Side-chain swaps in a nanobody against a Chloroflexota antibiotic biosynthesis monooxygenase

The surface covered by the starting nanobody ran from a helix, across the loop that follows it, to the neighbouring strands of an antibiotic biosynthesis monooxygenase from Chloroflexota. It mixed aliphatic side chains with polar groups and exposed backbone. All structures and changes in binding described here were computed for modelled complexes, and none was measured. Residues are numbered sequentially along each chain, without an antibody numbering scheme.

Target sequence, possibly a single domain of the protein: MPAYGCYVKFTTQPGQRDALVEHLLSAAAFIEKAAGCELYIINTSPTEPESVWVTEVWRSQEEHDASLTIEGAQAAIKQVLPLLAGSPEKIDVLPVGGKGLSLA

Starting nanobody: QVQLVETGGGLVQAGGSLRLSCAASGSISSLIFIGWFRQAPGKEREFVATILSDGSVSYYADSVKGRFTISRDNGKNMVYLQMHSLKPEDTAIYYCAATKTLYFTNAEYYDYWGQGTQVTVSS

Structure prediction before any mutation:
């Protein structure tokens, strides 16, 4: 199975960027223990004050998709939604190598 | 399993109104959004509107903002799409759909779909 990566862009309501970052950092602590998660980085934008990006690499897409349905994920989603101005955007990628990842 | 059944489609003149209904049944407590997509002949299915499972937040495609209102009746497990100021370009099959995810504009993340109801807007 090829490794799976994605870039997720969240756009927040005005003034809610830092609140979203705090929620995502809390989720990252649990995602770090999820089966197959290799990388999970939360980023803010230097030019868009309401944008938050998440950089993800997973051992497989199946393991990424399974993480969305674990216990507590739905409650976390409901806490994040009021902070957002719209649906998150996701760009899927296939990691092929590079520094910082151990791809088997 | 989740079952979704749409009603309320029909023929209406431009400028008119229709209300679509979606009855949801089954394991609905795990759903995050129930909403509406539409598909015109020869086009891809497109997002129309969606509402959070507790009814507190709704989202709309830009093309329908100000003309369509989504709402829900949690006691009856019904979701409604009230359509006003209808245009010929609103002609499509309208589908009720539900997702367990936050990617509410992307049809790929909707696992449950109704059969669809035709809305035809004559000029």
């Amino acid at each position: 199975m090829p490794a799976y990566g994605c870039y997720v862009k969240f756009t927040t309501q005005p003034g809610q960027r830092d609140a979203l970052v705090e929620h995502l950092l809390s989720a990252a602590a649990f995602i770090e223990k999820a089966a197959g998660c290799e990388l999970y980085i939360i980023n803010t934008s230097p030019t868009e004050p309401e944008s938050v990006w998440v950089t993800e690499v997973w051992r497989s897409q199946e393991e990424h998709d399974a993480s969305l349905t674990i216990e507590g994920a739905q409650a976390a989603i409901k806490q994040v939604l009021p902070l957002l101005a719209g649906s998150p955007e996701k760009i899927d990628v296939l990691p092929v190598g590079g520094k910082g990842l151990s791809l088997a | 399993q989740v079952q979704l059944v749409e009603t309320g489609g029909g023929l209406v003149q431009a400028g008119g109104s229709l209300r679509l209904s979606c009855a949801a049944s089954g394991s609905i407590s795990s759903l995050i959004f129930i909403g509406w997509f539409r598909q015109a002949p020869g086009k891809e299915r497109e997002f129309v509107a969606t509402i959070l499972s507790d009814g507190s937040v709704s989202y709309y495609a830009d093309s329908v903002k100000g003309r369509f209102t989504i709402s829900r009746d949690n006691g009856k497990n019904m979701v409604y799409l009230q359509m006003h100021s209808l245009k010929p370009e609103d002609t499509a099959i309208y589908y009720c759909a539900a997702t367990k995810t936050l990617y509410f504009t992307n049809a790929e993340y909707y696992d449950y779909w109704g059969q669809g109801t035709q809305v035809t807007v004559s000029s």

The binder's CDR1 and CDR2 loops lay along the helix, at target Q74, I77 and L81. Its CDR3 reached from target I77 over loop residues G86, S87 and P88 to strand residues V8 and K90. Each trial made one or more swaps in the incumbent, the best design up to that point, and was compared with it.

1. The CDR1 swaps I28→T and S30→R were together predicted to be neutral. Binder position 28 had no stable contact with the target as either residue. R30 kept the backbone hydrogen bond that S30 had made to target Q74 and also lay against target T69. A backbone bond can survive a change of side chain, and the added reach of arginine brought no evident gain. The starting design remained the incumbent.

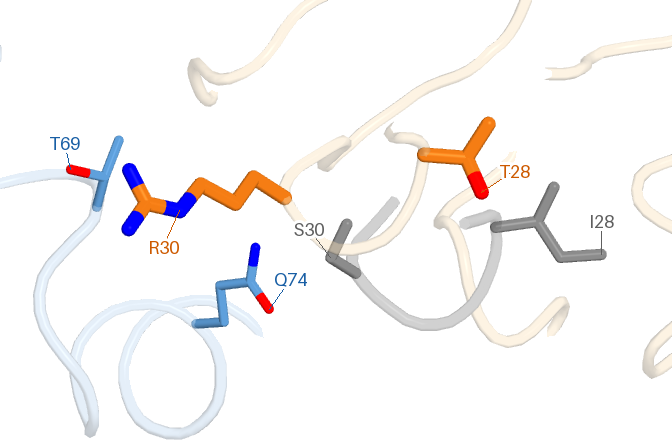
S30→R and I28→T with target T69 and Q74, showing old side chains in gray, new ones in orange and target residues in blue. In every panel, a dashed line is a polar contact in that particular model; some don't hold up in repeat predictions, and the text doesn't count them.

2. Combining F33→V in CDR1 with F104→N in CDR3 was predicted to be strongly deleterious. In the incumbent, F33 rested on target L81, while F104 covered target G86 and S87 and hydrogen-bonded to S87 through its backbone. The variant could not be placed reliably on the target, so its contacts are unknown. Losing both aromatic rings plausibly removed too much nonpolar surface, though the cost cannot be divided between them. Neither swap was kept.

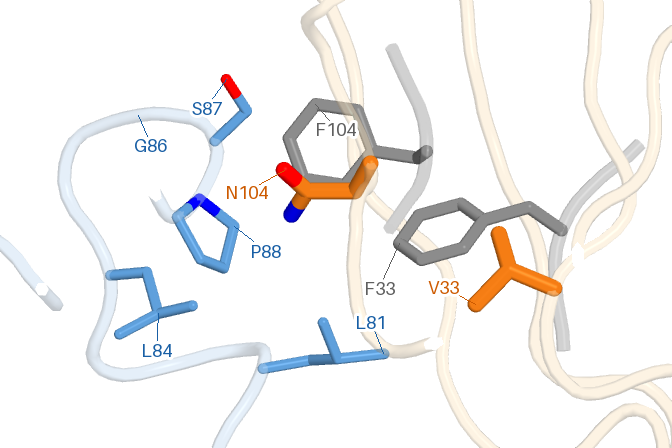
F104→N and F33→V with target L81, L84, G86, S87 and P88.

3. S53→Y in CDR2 and L102→Q in CDR3 had a neutral predicted effect. Y53 packed against target K78, which the serine had only grazed, and Q102 met target I77 and P88 as the leucine had. Elsewhere, binder L52 and V57 gained contact with target P82, and binder Y59 bonded to the backbone of target L84. These additions may have offset the cost of a polar amide between nonpolar residues, or both effects may have been small. The incumbent stood.

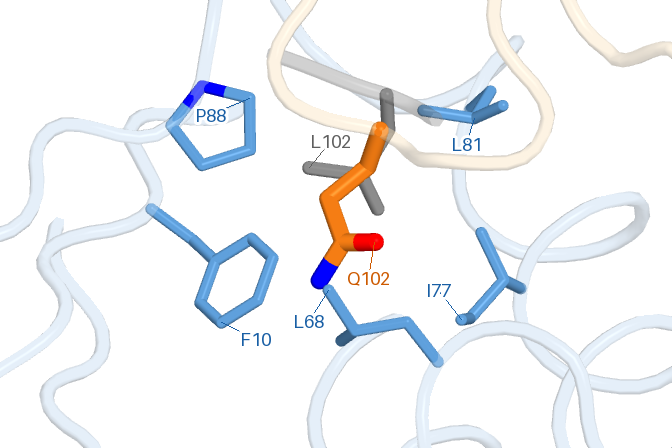
L102→Q with target F10, L68, I77, L81 and P88.

4. On its own, L102→F was predicted to be neutral. The ring retained the leucine's contacts with target I77 and P88 and extended to target F10. This part of the surface evidently had room for a larger hydrophobic group, but reaching F10 was not enough to improve the design, and the swap was set aside.

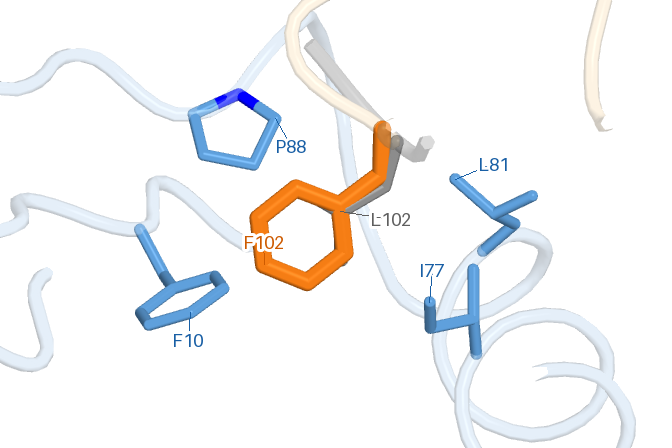
L102→F with target F10, I77, L81 and P88.

5. For the adjacent CDR3 swaps Y103→W and F104→I, the prediction was deleterious. W103 lay on target V8, P88 and K90, like the tyrosine before it. I104 still touched target S87 but lost the backbone hydrogen bond to it, along with the packing on target G86. Binder T105 also came away from target S87, and binder Y109 from target K90. The pattern suggests that a bulkier ring beside a β-branched residue unseated this stretch of CDR3. Both swaps were discarded.

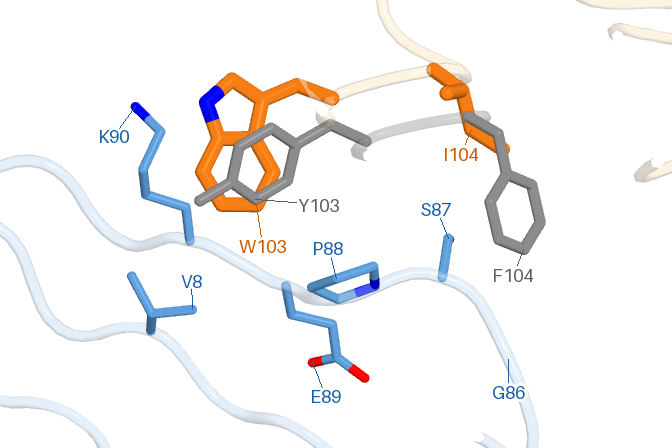
Y103→W and F104→I with target V8, G86, S87, P88, E89 and K90.

6. Y59→R in CDR2, paired with F104→K, was predicted to be severely deleterious. Binder Y59 had hydrogen-bonded to the backbone of target L81, and F104 had covered target G86 and S87. No trustworthy binding arrangement emerged for the variant. Flexible, charged side chains are costly to bury and may have been poor substitutes for rings on this uncharged stretch, although either swap could have been responsible. The incumbent was unchanged.

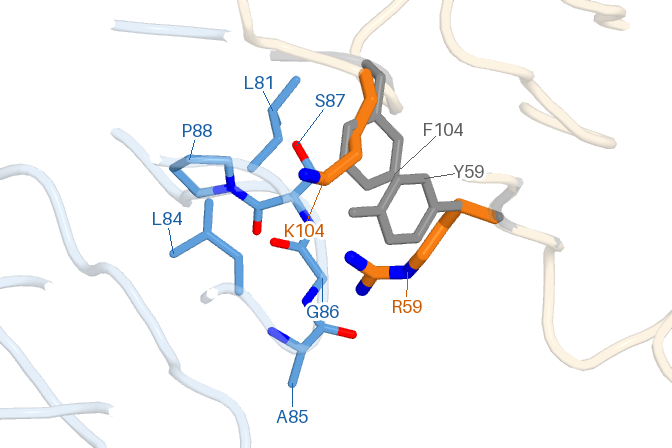
F104→K and Y59→R, with the variant laid onto the earlier design's pose, beside target L81, L84, A85, G86, S87 and P88.

7. The single swap S30→T came out as neutral in the prediction. The backbone hydrogen bond from binder position 30 to target Q74 gave way to a marginal contact. Since the design fared about as well without it, that bond probably contributed little. Serine was retained.

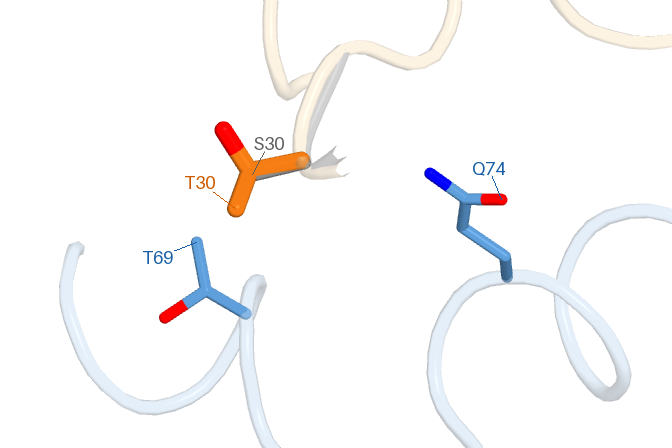
S30→T, with the old binder laid onto the new pose, beside target T69 and Q74.

8. I32→L in CDR1 and Y103→F in CDR3 were jointly predicted to be beneficial. Where I32 had packed on target Q74 and I77, L32 sat further along the helix, on I77 and K78. F103 kept the tyrosine's contacts with target V8, P88 and K90 and added E89. Removing the hydroxyl may have let the ring settle more closely against the strands, but the leucine could also account for the gain. The variant became the incumbent with both swaps.

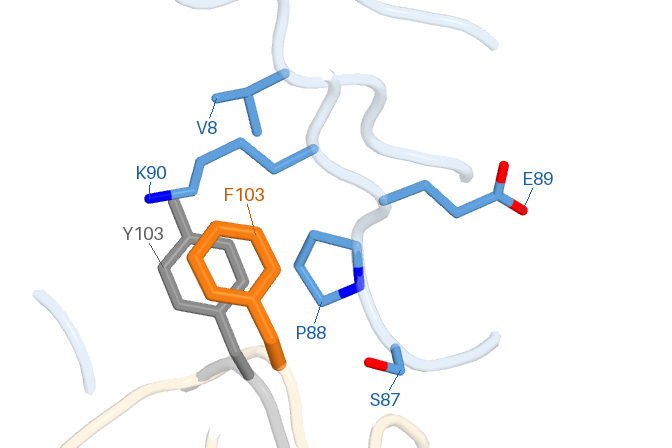
Y103→F with target V8, S87, P88, E89 and K90.

9. The prediction for L102→I with T105→S, both in CDR3, was beneficial. I102 added target F10 to the leucine's partners, I77 and P88. T105 had simply rested against target S87, whereas S105 hydrogen-bonded to it through both backbone and side chain, and binder F104 gained packing on target P88. Because reaching F10 had not helped in trial 4, a closer fit of CDR3 to the target loop is an attractive explanation, though neither swap was tested alone. Both were carried forward.

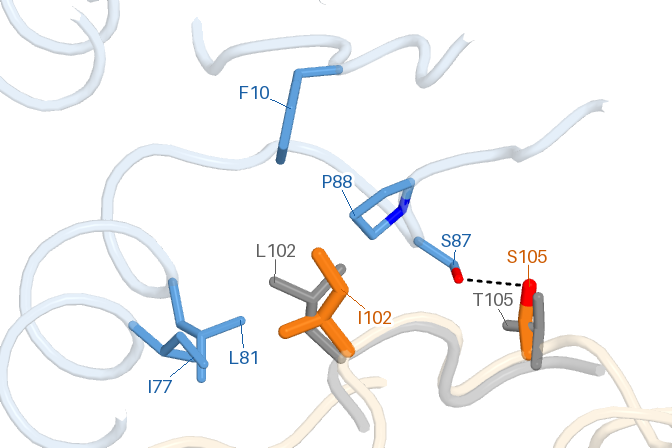
L102→I and T105→S with target F10, I77, L81, S87 and P88.

10. F33→Y in CDR1 together with Y109→V in CDR3 was predicted to be deleterious. Y33 still packed on target L81, but V109 no longer held the contact that the tyrosine had made with target K90, and binder F104 slipped off target P88. An aromatic ring can lie along the methylene groups of a lysine, which valine was probably too short to reach. A penalty from the new hydroxyl at position 33 could not be excluded. The pair was dropped.

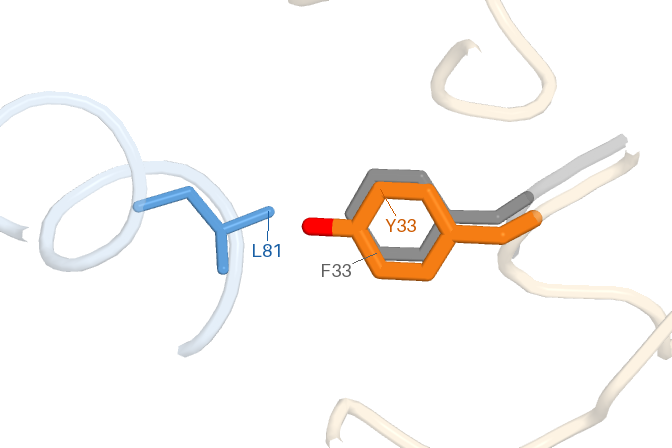
F33→Y with target L81.

11. Predicted binding was essentially unchanged by S30→E and L32→F, a neutral pair of CDR1 swaps. In the incumbent, S30 made only glancing contact with target Q74, as did L32 with target I77 and K78. E30 had no lasting contact, while F32 packed on target Q74 and I77. Binder D54 formed a salt bridge with target K78, but binder I102 lost target I77. The larger ring may simply have taken over helix surface from CDR3. The incumbent was retained.

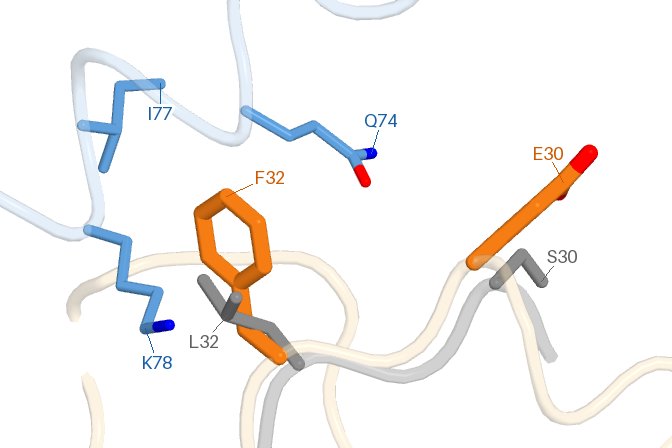
L32→F and S30→E with target Q74, I77 and K78.

12. A strongly deleterious effect was predicted for F33→G with F104→Y. Glycine, which has no side chain, gave up the packing of F33 on target L81. Y104 kept target G86 and the bond from its own backbone to S87, lost P88, reached L81 and added a hydrogen bond to the S87 backbone. With position 104 still well engaged, the missing ring at 33 was the likelier cause, though this was not isolated. Neither swap was adopted.

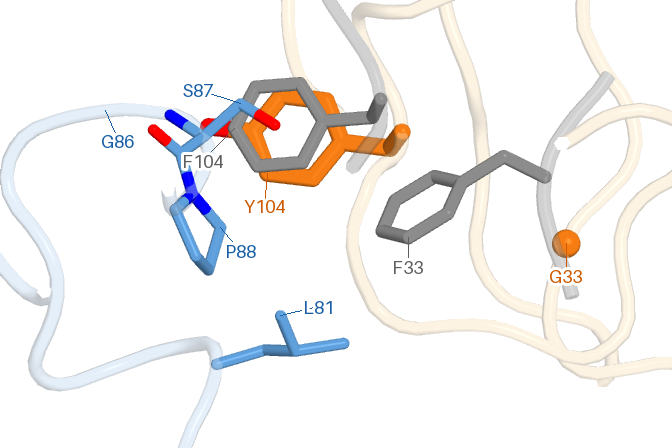
F104→Y and F33→G with target L81, G86, S87 and P88.

13. V57→W, alone in CDR2, was predicted to be beneficial. The valine had just brushed target P82, whereas the broad indole packed on target L81, and binder F104 now reached L81 as well. Binder D54 formed a salt bridge with target K78, the hydrogen bond from binder Y59 moved from the backbone of target L81 to that of A85, and S105 lost its side-chain bond to target S87. Fuller burial of L81 probably mattered, since the same salt bridge had appeared in trial 11 without a net gain. This variant became the incumbent.

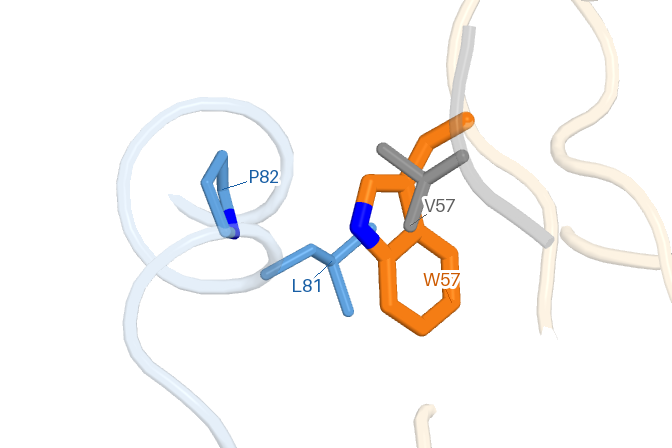
V57→W with target L81 and P82.

14. Enlarging a CDR3 ring with F103→W was predicted to be deleterious. Tryptophan touched the same target residues as phenylalanine, V8, P88, E89 and K90, so the contacts did not explain the loss. A poorer fit of the larger ring would be consistent with trial 5, which included the same residue. F103 stayed.

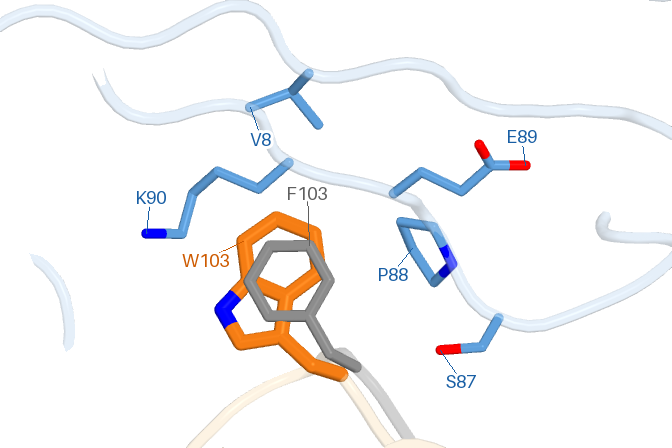
F103→W with target V8, S87, P88, E89 and K90.

15. F103→N and Y109→W, in CDR3, were predicted to be markedly deleterious. N103 exchanged the ring's packing on target V8, P88, E89 and K90 for a hydrogen bond to the P88 backbone. W109 kept target K90 and added D92. Binder S53 gained a hydrogen bond to target Q74 and binder I102 reached target L81, while Y59 lost its bond to target A85. The new contacts apparently could not make up for uncovering the patch beneath position 103, and the incumbent held.

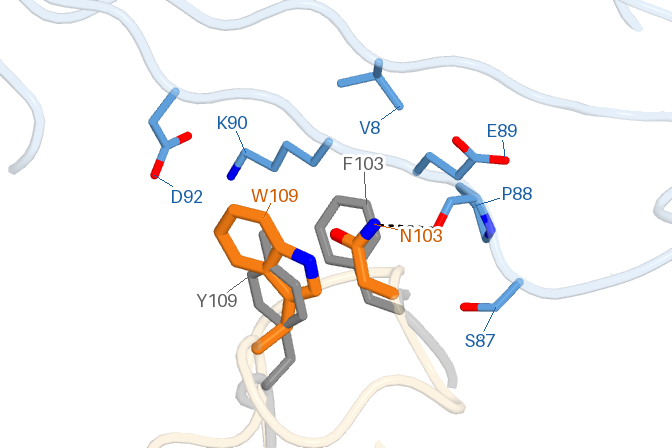
F103→N and Y109→W with target V8, S87, P88, E89, K90 and D92.

16. The CDR3 pair F103→G and F104→M carried a heavily deleterious prediction. G103 made a backbone hydrogen bond to target S87 but left none of the phenylalanine's packing. M104 stayed on target L81, G86 and S87, losing P88 and its own backbone bond to S87, and binder Y59 again lost target A85. Removing the neighbouring rings probably both reduced buried surface and loosened CDR3. The swaps were not kept.

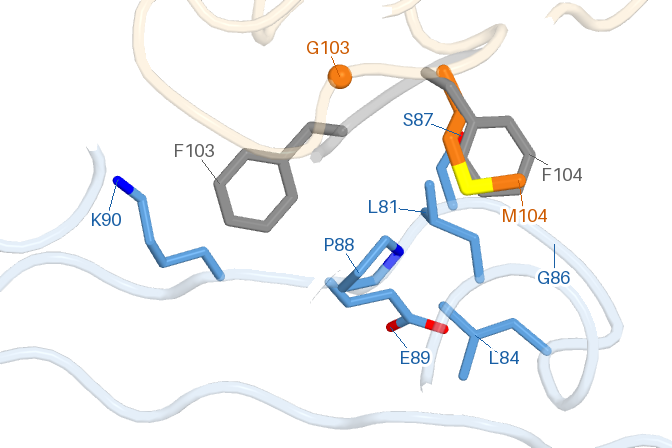
F104→M and F103→G with target L81, L84, G86, S87, P88, E89 and K90.

The best design overall was that of trial 13, carrying I32→L, V57→W, L102→I, Y103→F and T105→S. Its interface was modelled with confidence, and its predicted binding was far better than that of the starting nanobody.

Final nanobody: QVQLVETGGGLVQAGGSLRLSCAASGSISSLLFIGWFRQAPGKEREFVATILSDGSWSYYADSVKGRFTISRDNGKNMVYLQMHSLKPEDTAIYYCAATKTIFFSNAEYYDYWGQGTQVTVSS

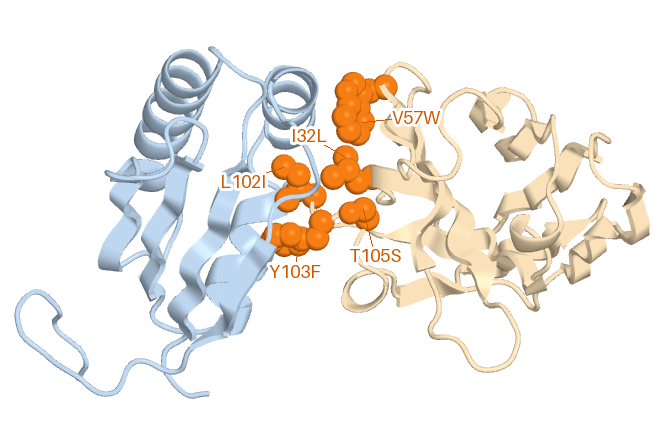
The whole final complex, with the target in pale blue, the binder in pale orange and side chains that differ from the start as orange spheres.

On this target, the predictions favored hydrophobic cover of two areas, joined by hydrogen bonds along the intervening loop. On the helix, target L81 was best enclosed by binder F33, L52, W57 and F104, with L32 on target I77 and D54 pairing with target K78. On the strands, target V8, P88, E89 and K90 suited phenylalanine at binder position 103, with Y109 alongside K90 and I102 spanning target F10, I77 and P88. Between these areas, binder F104 and S105 held target S87 through their backbones, and Y59 bonded to the backbone of target A85.

Binder positions 28 and 30 tolerated the swaps tried, and position 102 accepted varied side chains. The predictions argued against tryptophan at 103, against stripping the ring from 33, 103, 104 or 109, and against placing positive charges at 59 and 104 together, although only the first of these was tested by a single swap. Extra contacts did not ensure a gain, and the designs with the best predicted binding kept their aromatic core while refining the fit around it.